Editing a nanobody against a Streptomyces putative hydrolase

The target is a putative alpha/beta-fold hydrolase from Streptomyces.

Target sequence: MAERKPKRTVYHVTPDKQETATRQWQVQHKEGRHEVREPHGTQREAIMAARQQAKQHKPAQVVVHGTDGRIRTEYTYGDDPRNIPG

Starting nanobody sequence: EVQLVESGGGLVQAGGSLRLFCAASGFTFSKRDMAWLRQAPGKRREWVAYIDTDGDTAYADSVRDRFTISRDNAKNTVSLQMNSLKPEDTAIYFCAASSSDDDPLEDEEEAYVHWGQGTQVTVSS

Predicted starting complex, target first:
Amino acid sequence: MAERKPKRTVYHVTPDKQETATRQWQVQHKEGRHEVREPHGTQREAIMAARQQAKQHKPAQVVVHGTDGRIRTEYTYGDDPRNIPG
Amino acid sequence: EVQLVESGGGLVQAGGSLRLFCAASGFTFSKRDMAWLRQAPGKRREWVAYIDTDGDTAYADSVRDRFTISRDNAKNTVSLQMNSLKPEDTAIYFCAASSSDDDPLEDEEEAYVHWGQGTQVTVSS
């Protein structure tokens, strides 16, 4: 790696549309080369889990998608440029 | 006695800007997550923006490129800069404080234990 920038982890909260899914929502993020997926029964549960992880592993973002795949909400933990000037 | 007092509302043309302020007293402001919510006529109250005790923010997608929440812990104030206003932004805007520095889900009204009286924002086309 030529740079020593802190990695910004992005946790995606997405619907789980697999035909066999028993839980309808999931949190996805990358750890190294692996995609980590954590299923949750509701969007609310997935959002809360993603935000807890993001707060403990700043800098991070949580991107919440609706059932149509569109982004509904974005949380920014650490280094939000809109808040730097005060 | 806890108070949250909003100000800065008014009538503005579409495309204009307003800055809302919320003055807080009677609790430890620096230890509370703060939010703005709004209620348009005939609609349920909806969450708009959130700022936690570390200054980290969240926005509803409908406003995230147009509105900016900020806090000043020295002055016990939260503000909401609203740019590129649209008629659909017309609502009563409420300042609210969470119950602790642990966040419940911010888009649930149960997360907020102190509320202001609201300030009216009207955006004409």

Every structure and binding outcome described here is a computed prediction, with no laboratory measurement behind it.

Round 1 makes the edit D56N in CDR2 of the nanobody (residues are numbered sequentially along each chain), replacing a carboxylate with a neutral amide of similar size. The parent, meaning the best design so far, is the starting sequence. It cannot be placed reliably on the target, so the contacts of D56, like those of its other residues, are unknown. The edit is predicted to weaken binding. N56 has no dependable contacts either, although the result suggests that the charge may matter.

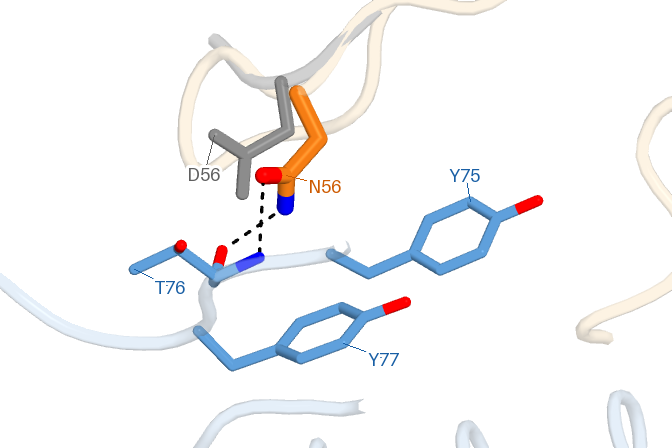
D56N is shown near target Y75, T76 and Y77, with the old binder laid onto the new pose, the old side chain gray, the new one orange and target residues blue. Dashes in these pictures mark polar contacts in a single prediction; the text counts only contacts that most of the models share.

Round 2 reverses a charge in CDR3 with D103R, at an aspartate with no established partner. Predicted affinity is lower than the parent's. The binding geometry remains uncertain, but a long, positive side chain may be a poor substitute for a short acid here.

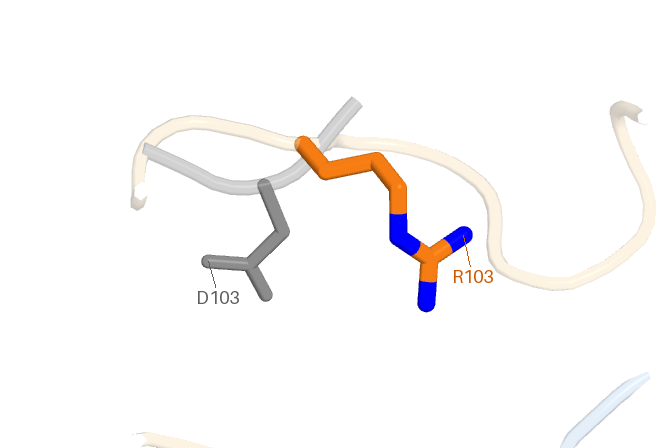
D103R is shown with the old binder laid onto the new pose and no target residue close enough to draw.

In round 3, E106F exchanges another CDR3 acid, its contacts also unknown, for an aromatic ring. This is computed to be unfavorable. The model does not settle where F106 lies against the target, so it offers no structural explanation.

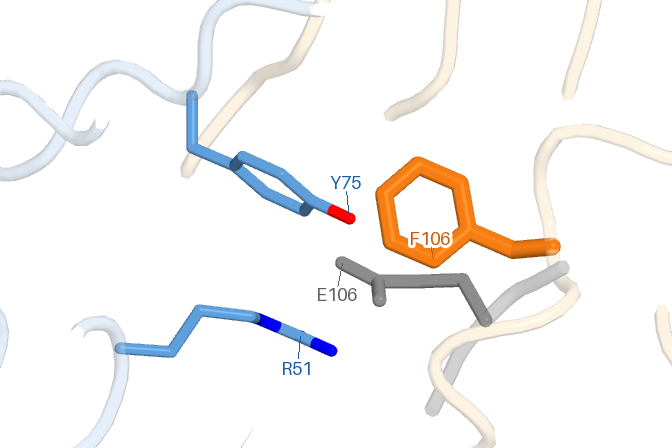
E106F is shown with target R51 and Y75.

Round 4 returns to CDR2 with D56E, which keeps the charge and lengthens the side chain by one methylene group. The edit is predicted to diminish binding. No partner can be assigned to E56, but since both asparagine and glutamate fall short, the position seems to favor aspartate's combination of charge and reach.

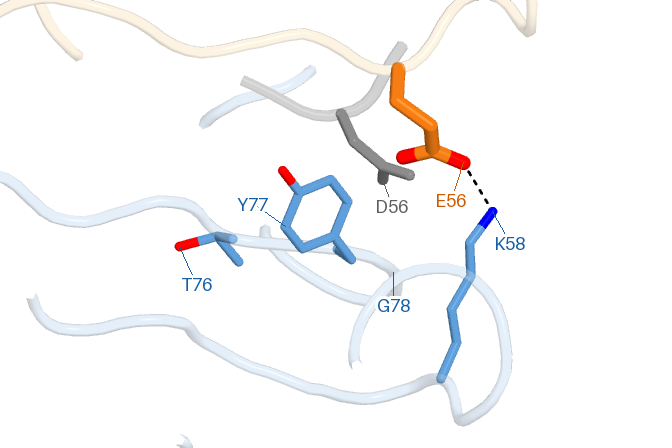
D56E appears alongside target K58, T76, Y77 and G78.

Round 5 tests L105D, turning a hydrophobic CDR3 residue of unknown contacts into an acid. Predicted affinity is lower, and the placement stays unresolved. Leucine may supply a nonpolar surface that aspartate, which is costly to remove from water, cannot replace.

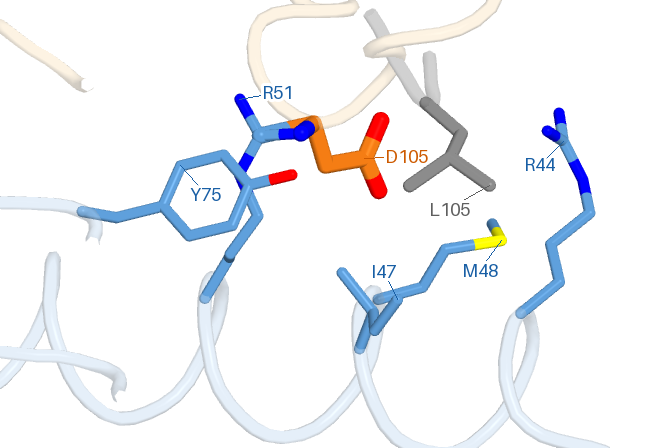
L105D is shown with target R44, I47, M48, R51 and Y75.

Round 6 introduces E108W, putting a large indole into the acidic stretch of CDR3. The change is computed to be unfavorable. Neither residue has trustworthy contacts in this comparison, so the lost charge and the added bulk are both possible causes.

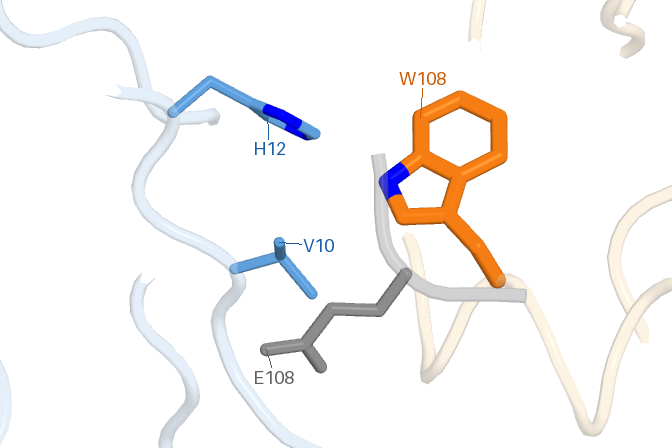
E108W is shown near target V10 and H12, with the old binder superimposed on the new pose.

Round 7 combines A58W/Y59W, enlarging adjacent CDR2 residues whose partners are undetermined. Together they are predicted to weaken binding. Neighboring tryptophans may be hard to accommodate, but there is no reliable complex to confirm this, and the effect cannot be assigned to either edit.

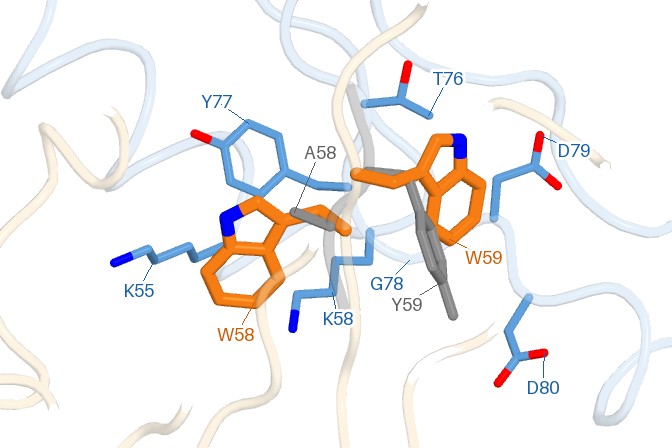
A58W/Y59W is shown with target K55, K58, T76, Y77, G78, D79 and D80, the old binder overlaid on the new pose.

In round 8, Y50D replaces an aromatic residue at the start of CDR2 with a small acid. Predicted affinity is lower. Contacts are uncertain both before and after, so they do not explain the loss, though removing a ring could disturb the nanobody's own packing.

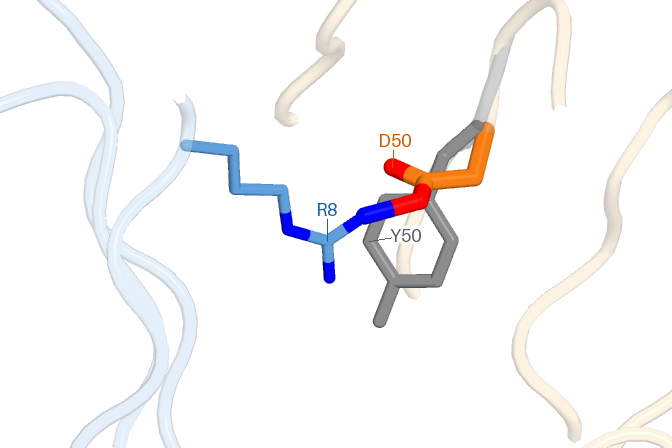
Y50D appears near target R8, with the old binder laid onto the new pose.

Round 9 changes binder position 58 alone. A58T adds a branch and a hydroxyl to an alanine with no known partner. The edit is predicted to diminish binding. T58 cannot be located securely against the target, but the result may mean that even modest extra bulk is unwelcome.

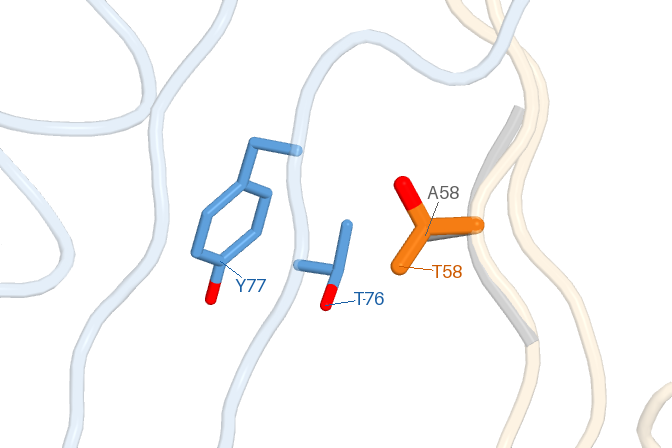
A58T is shown beside target T76 and Y77, with the old binder superimposed on the new pose.

Round 10 makes P104W in CDR3, exchanging a compact, rigid residue of undefined contacts for the largest side chain. This is computed to be unfavorable. The complex is still uncertain, and one possibility is that proline holds the loop in a useful shape that tryptophan does not maintain.

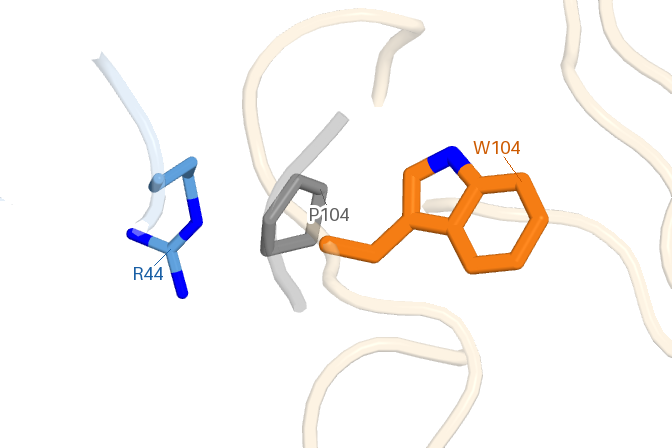
P104W is shown near target R44, with the old binder overlaid on the new pose.

Round 11 pairs edits in CDR2 and CDR3, A58W/E106V, making both sites more hydrophobic. The pair is predicted to weaken binding. No contacts can be trusted for the old or new residues. The result fits a preference for a small residue at binder position 58, although the valine could also contribute.

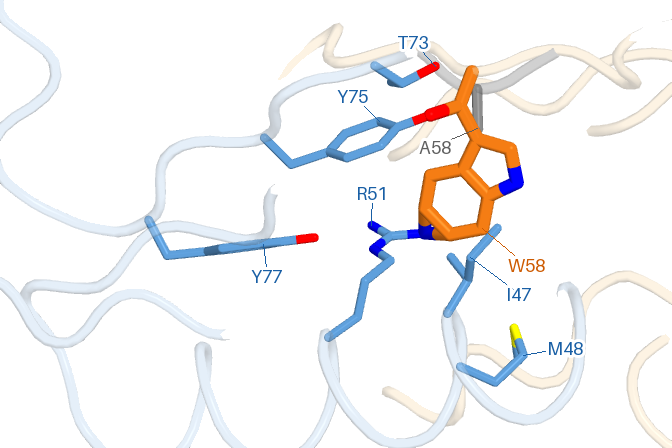
The A58W edit is shown with target I47, M48, R51, T73, Y75 and Y77, the old binder laid onto the new pose.

Round 12 tries A58Y, placing a phenol ring at the same CDR2 site. Predicted affinity is lower, and the tyrosine's partners remain unresolved. Threonine and tyrosine alone, and tryptophan in combination, all trail alanine, which suggests that space here is limited.

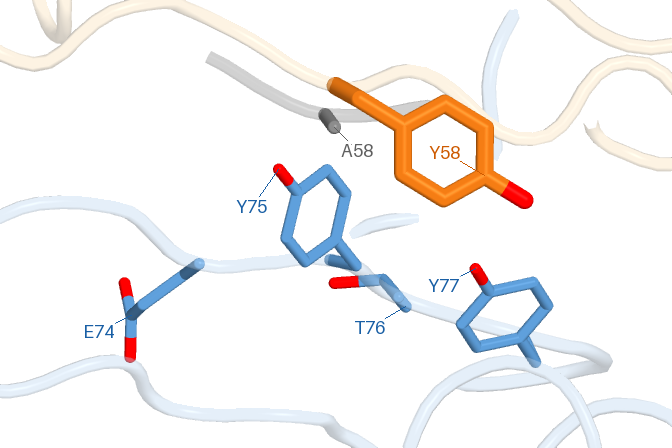
A58Y appears with target E74, Y75, T76 and Y77.

Round 13 applies G55L/L105E, giving a CDR2 glycine a side chain and making the CDR3 leucine acidic. Neither original residue has defined contacts. The combination is computed to be unfavorable, so the starting sequence remains the parent. No reliable placement emerges. The result agrees with L105D in arguing against an acid at position 105, but losing glycine's backbone freedom could matter too.

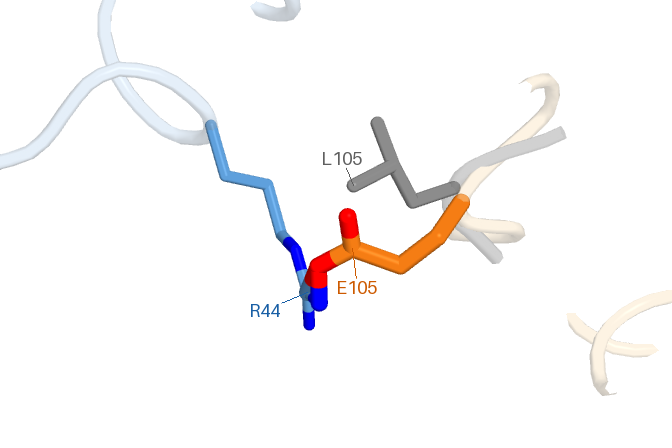
The L105E edit is shown near target R44, with the old binder superimposed on the new pose.

Round 14 makes D102S, replacing the middle of three consecutive CDR3 aspartates, again without known contacts, with a small neutral residue. The edit is predicted to boost binding, and this design becomes the parent. The nanobody can now be placed on the target, yet S102 makes no persistent contact with it. The benefit is therefore probably indirect. Removing a charge from this very acidic loop may ease internal repulsion and let neighboring residues settle against the target.

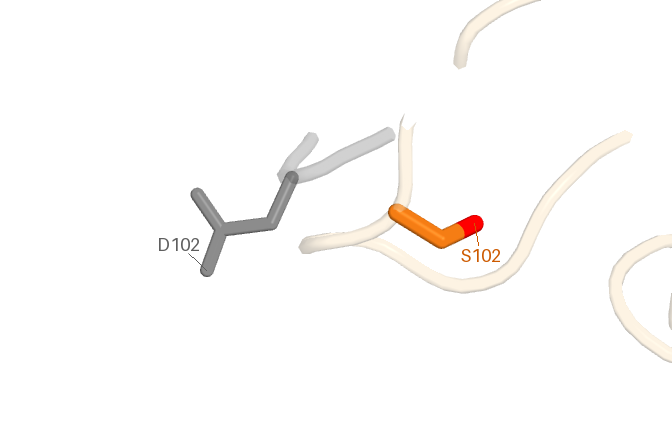
D102S is shown with the old binder laid onto the new pose and no target residue near enough to include.

Round 15 introduces E106P into CDR3. In the parent, E106 forms a hydrogen bond with T73, on a strand of the target. The modelled interface improves, and the edit is carried forward with D102S. P106 gives up the hydrogen bond and rests against target Y75 instead. Proline offers a compact nonpolar ring to the tyrosine while restricting the loop's backbone. That pairing may matter more than hydrophobicity alone, since phenylalanine did not help here, nor did valine alongside A58W. Those edits were made without D102S, however, so the comparison is imperfect.

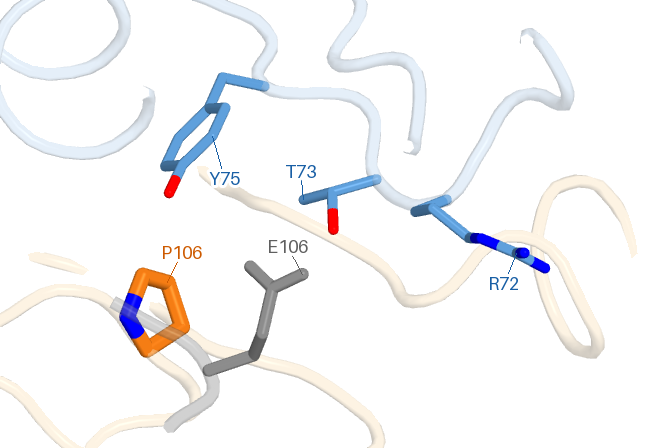
E106P is shown with target R72, T73 and Y75.

Round 16 moves to CDR1 with K31D/D33E, reversing one charge and lengthening an acid. Neither K31 nor D33 touches the target consistently. The pair is predicted to strengthen binding, and both edits join the parent. D31 and E33 also lack lasting target contacts, so direct interactions do not explain the gain. A more negative nanobody may better complement a site rich in arginine and lysine, but neither edit can be credited separately.

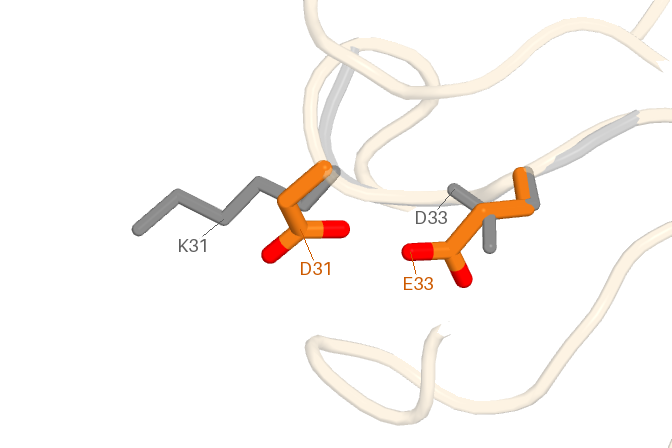
K31D/D33E is shown with no target residue close enough to draw.

Round 17 lengthens a CDR3 acid with D103E. In the parent, D103 forms salt bridges with R51 and K55 on a target helix. Predicted affinity is far lower, and the parent is kept. E103 loses these salt bridges and instead has a backbone hydrogen bond with target R44. Binder P104 also loses its backbone hydrogen bond with R51, while binder P106 comes to lie against that arginine. The extra methylene appears to shift how the loop meets the helix. Taken with D103R, this suggests that the position needs both a negative charge and a short reach.

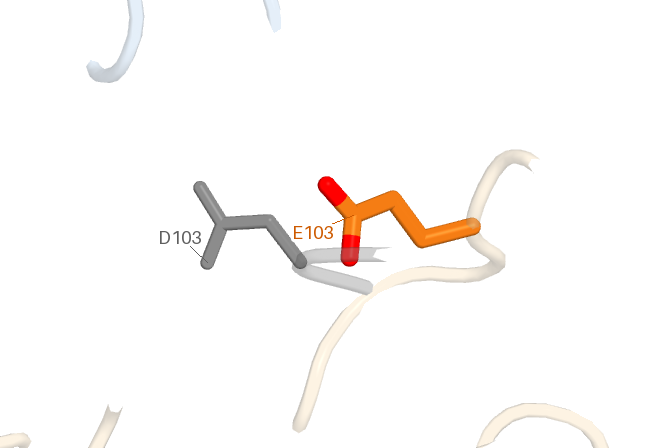
D103E is shown with the old binder overlaid on the new pose and no target residue within drawing distance.

The best design overall carries K31D/D33E/D102S/E106P. Its predicted affinity is far higher than that of the starting nanobody, and its interface is modelled with confidence.

Final nanobody sequence: EVQLVESGGGLVQAGGSLRLFCAASGFTFSDREMAWLRQAPGKRREWVAYIDTDGDTAYADSVRDRFTISRDNAKNTVSLQMNSLKPEDTAIYFCAASSSDSDPLPDEEEAYVHWGQGTQVTVSS

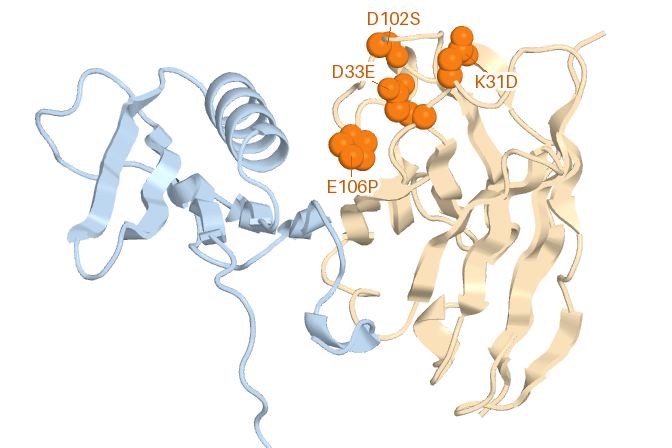
The whole final complex is shown with the target pale blue, the binder pale orange and the side chains that differ from the start as orange spheres.

The predictions favor a binder that engages both a strand and a helix of this target. Along the strand, binder T57, Y59 and D61 form backbone-to-backbone hydrogen bonds with target T76, E74 and R72, respectively. Framework side chains support this pairing: binder W47 lies against target T73, binder D61 against target I71 and R72, and binder R64 forms a salt bridge with target E74. Binder A58 sits against target Y75, where the close approach of the two backbones plausibly explains the preference for a small side chain. At binder position 56 the predictions favor aspartate, which forms a salt bridge with target K58, contacts Y77 and hydrogen bonds to the backbone of G78.

At the helix, the predictions favor a CDR3 with well-placed acids around a nonpolar center. Binder D103 pairs with target R51 and K55, and binder E108 with target R44. Between these acids, P104 makes a backbone hydrogen bond with target R51, and L105 nestles against target R44, I47 and M48, a patch suited to a hydrophobic side chain. The compact P106 links the loop to the strand through target Y75.

Away from direct contact, the predictions favor serine over aspartate at binder position 102, and D31 and E33 as a pair. They argue against added bulk at 58, an acid at 50 or 105, tryptophan at 104 or 108, and changes to the length or charge of the aspartates at 56 and 103. Although the site is rich in basic residues, the predicted value of a negative charge depends on where it sits and how far it reaches.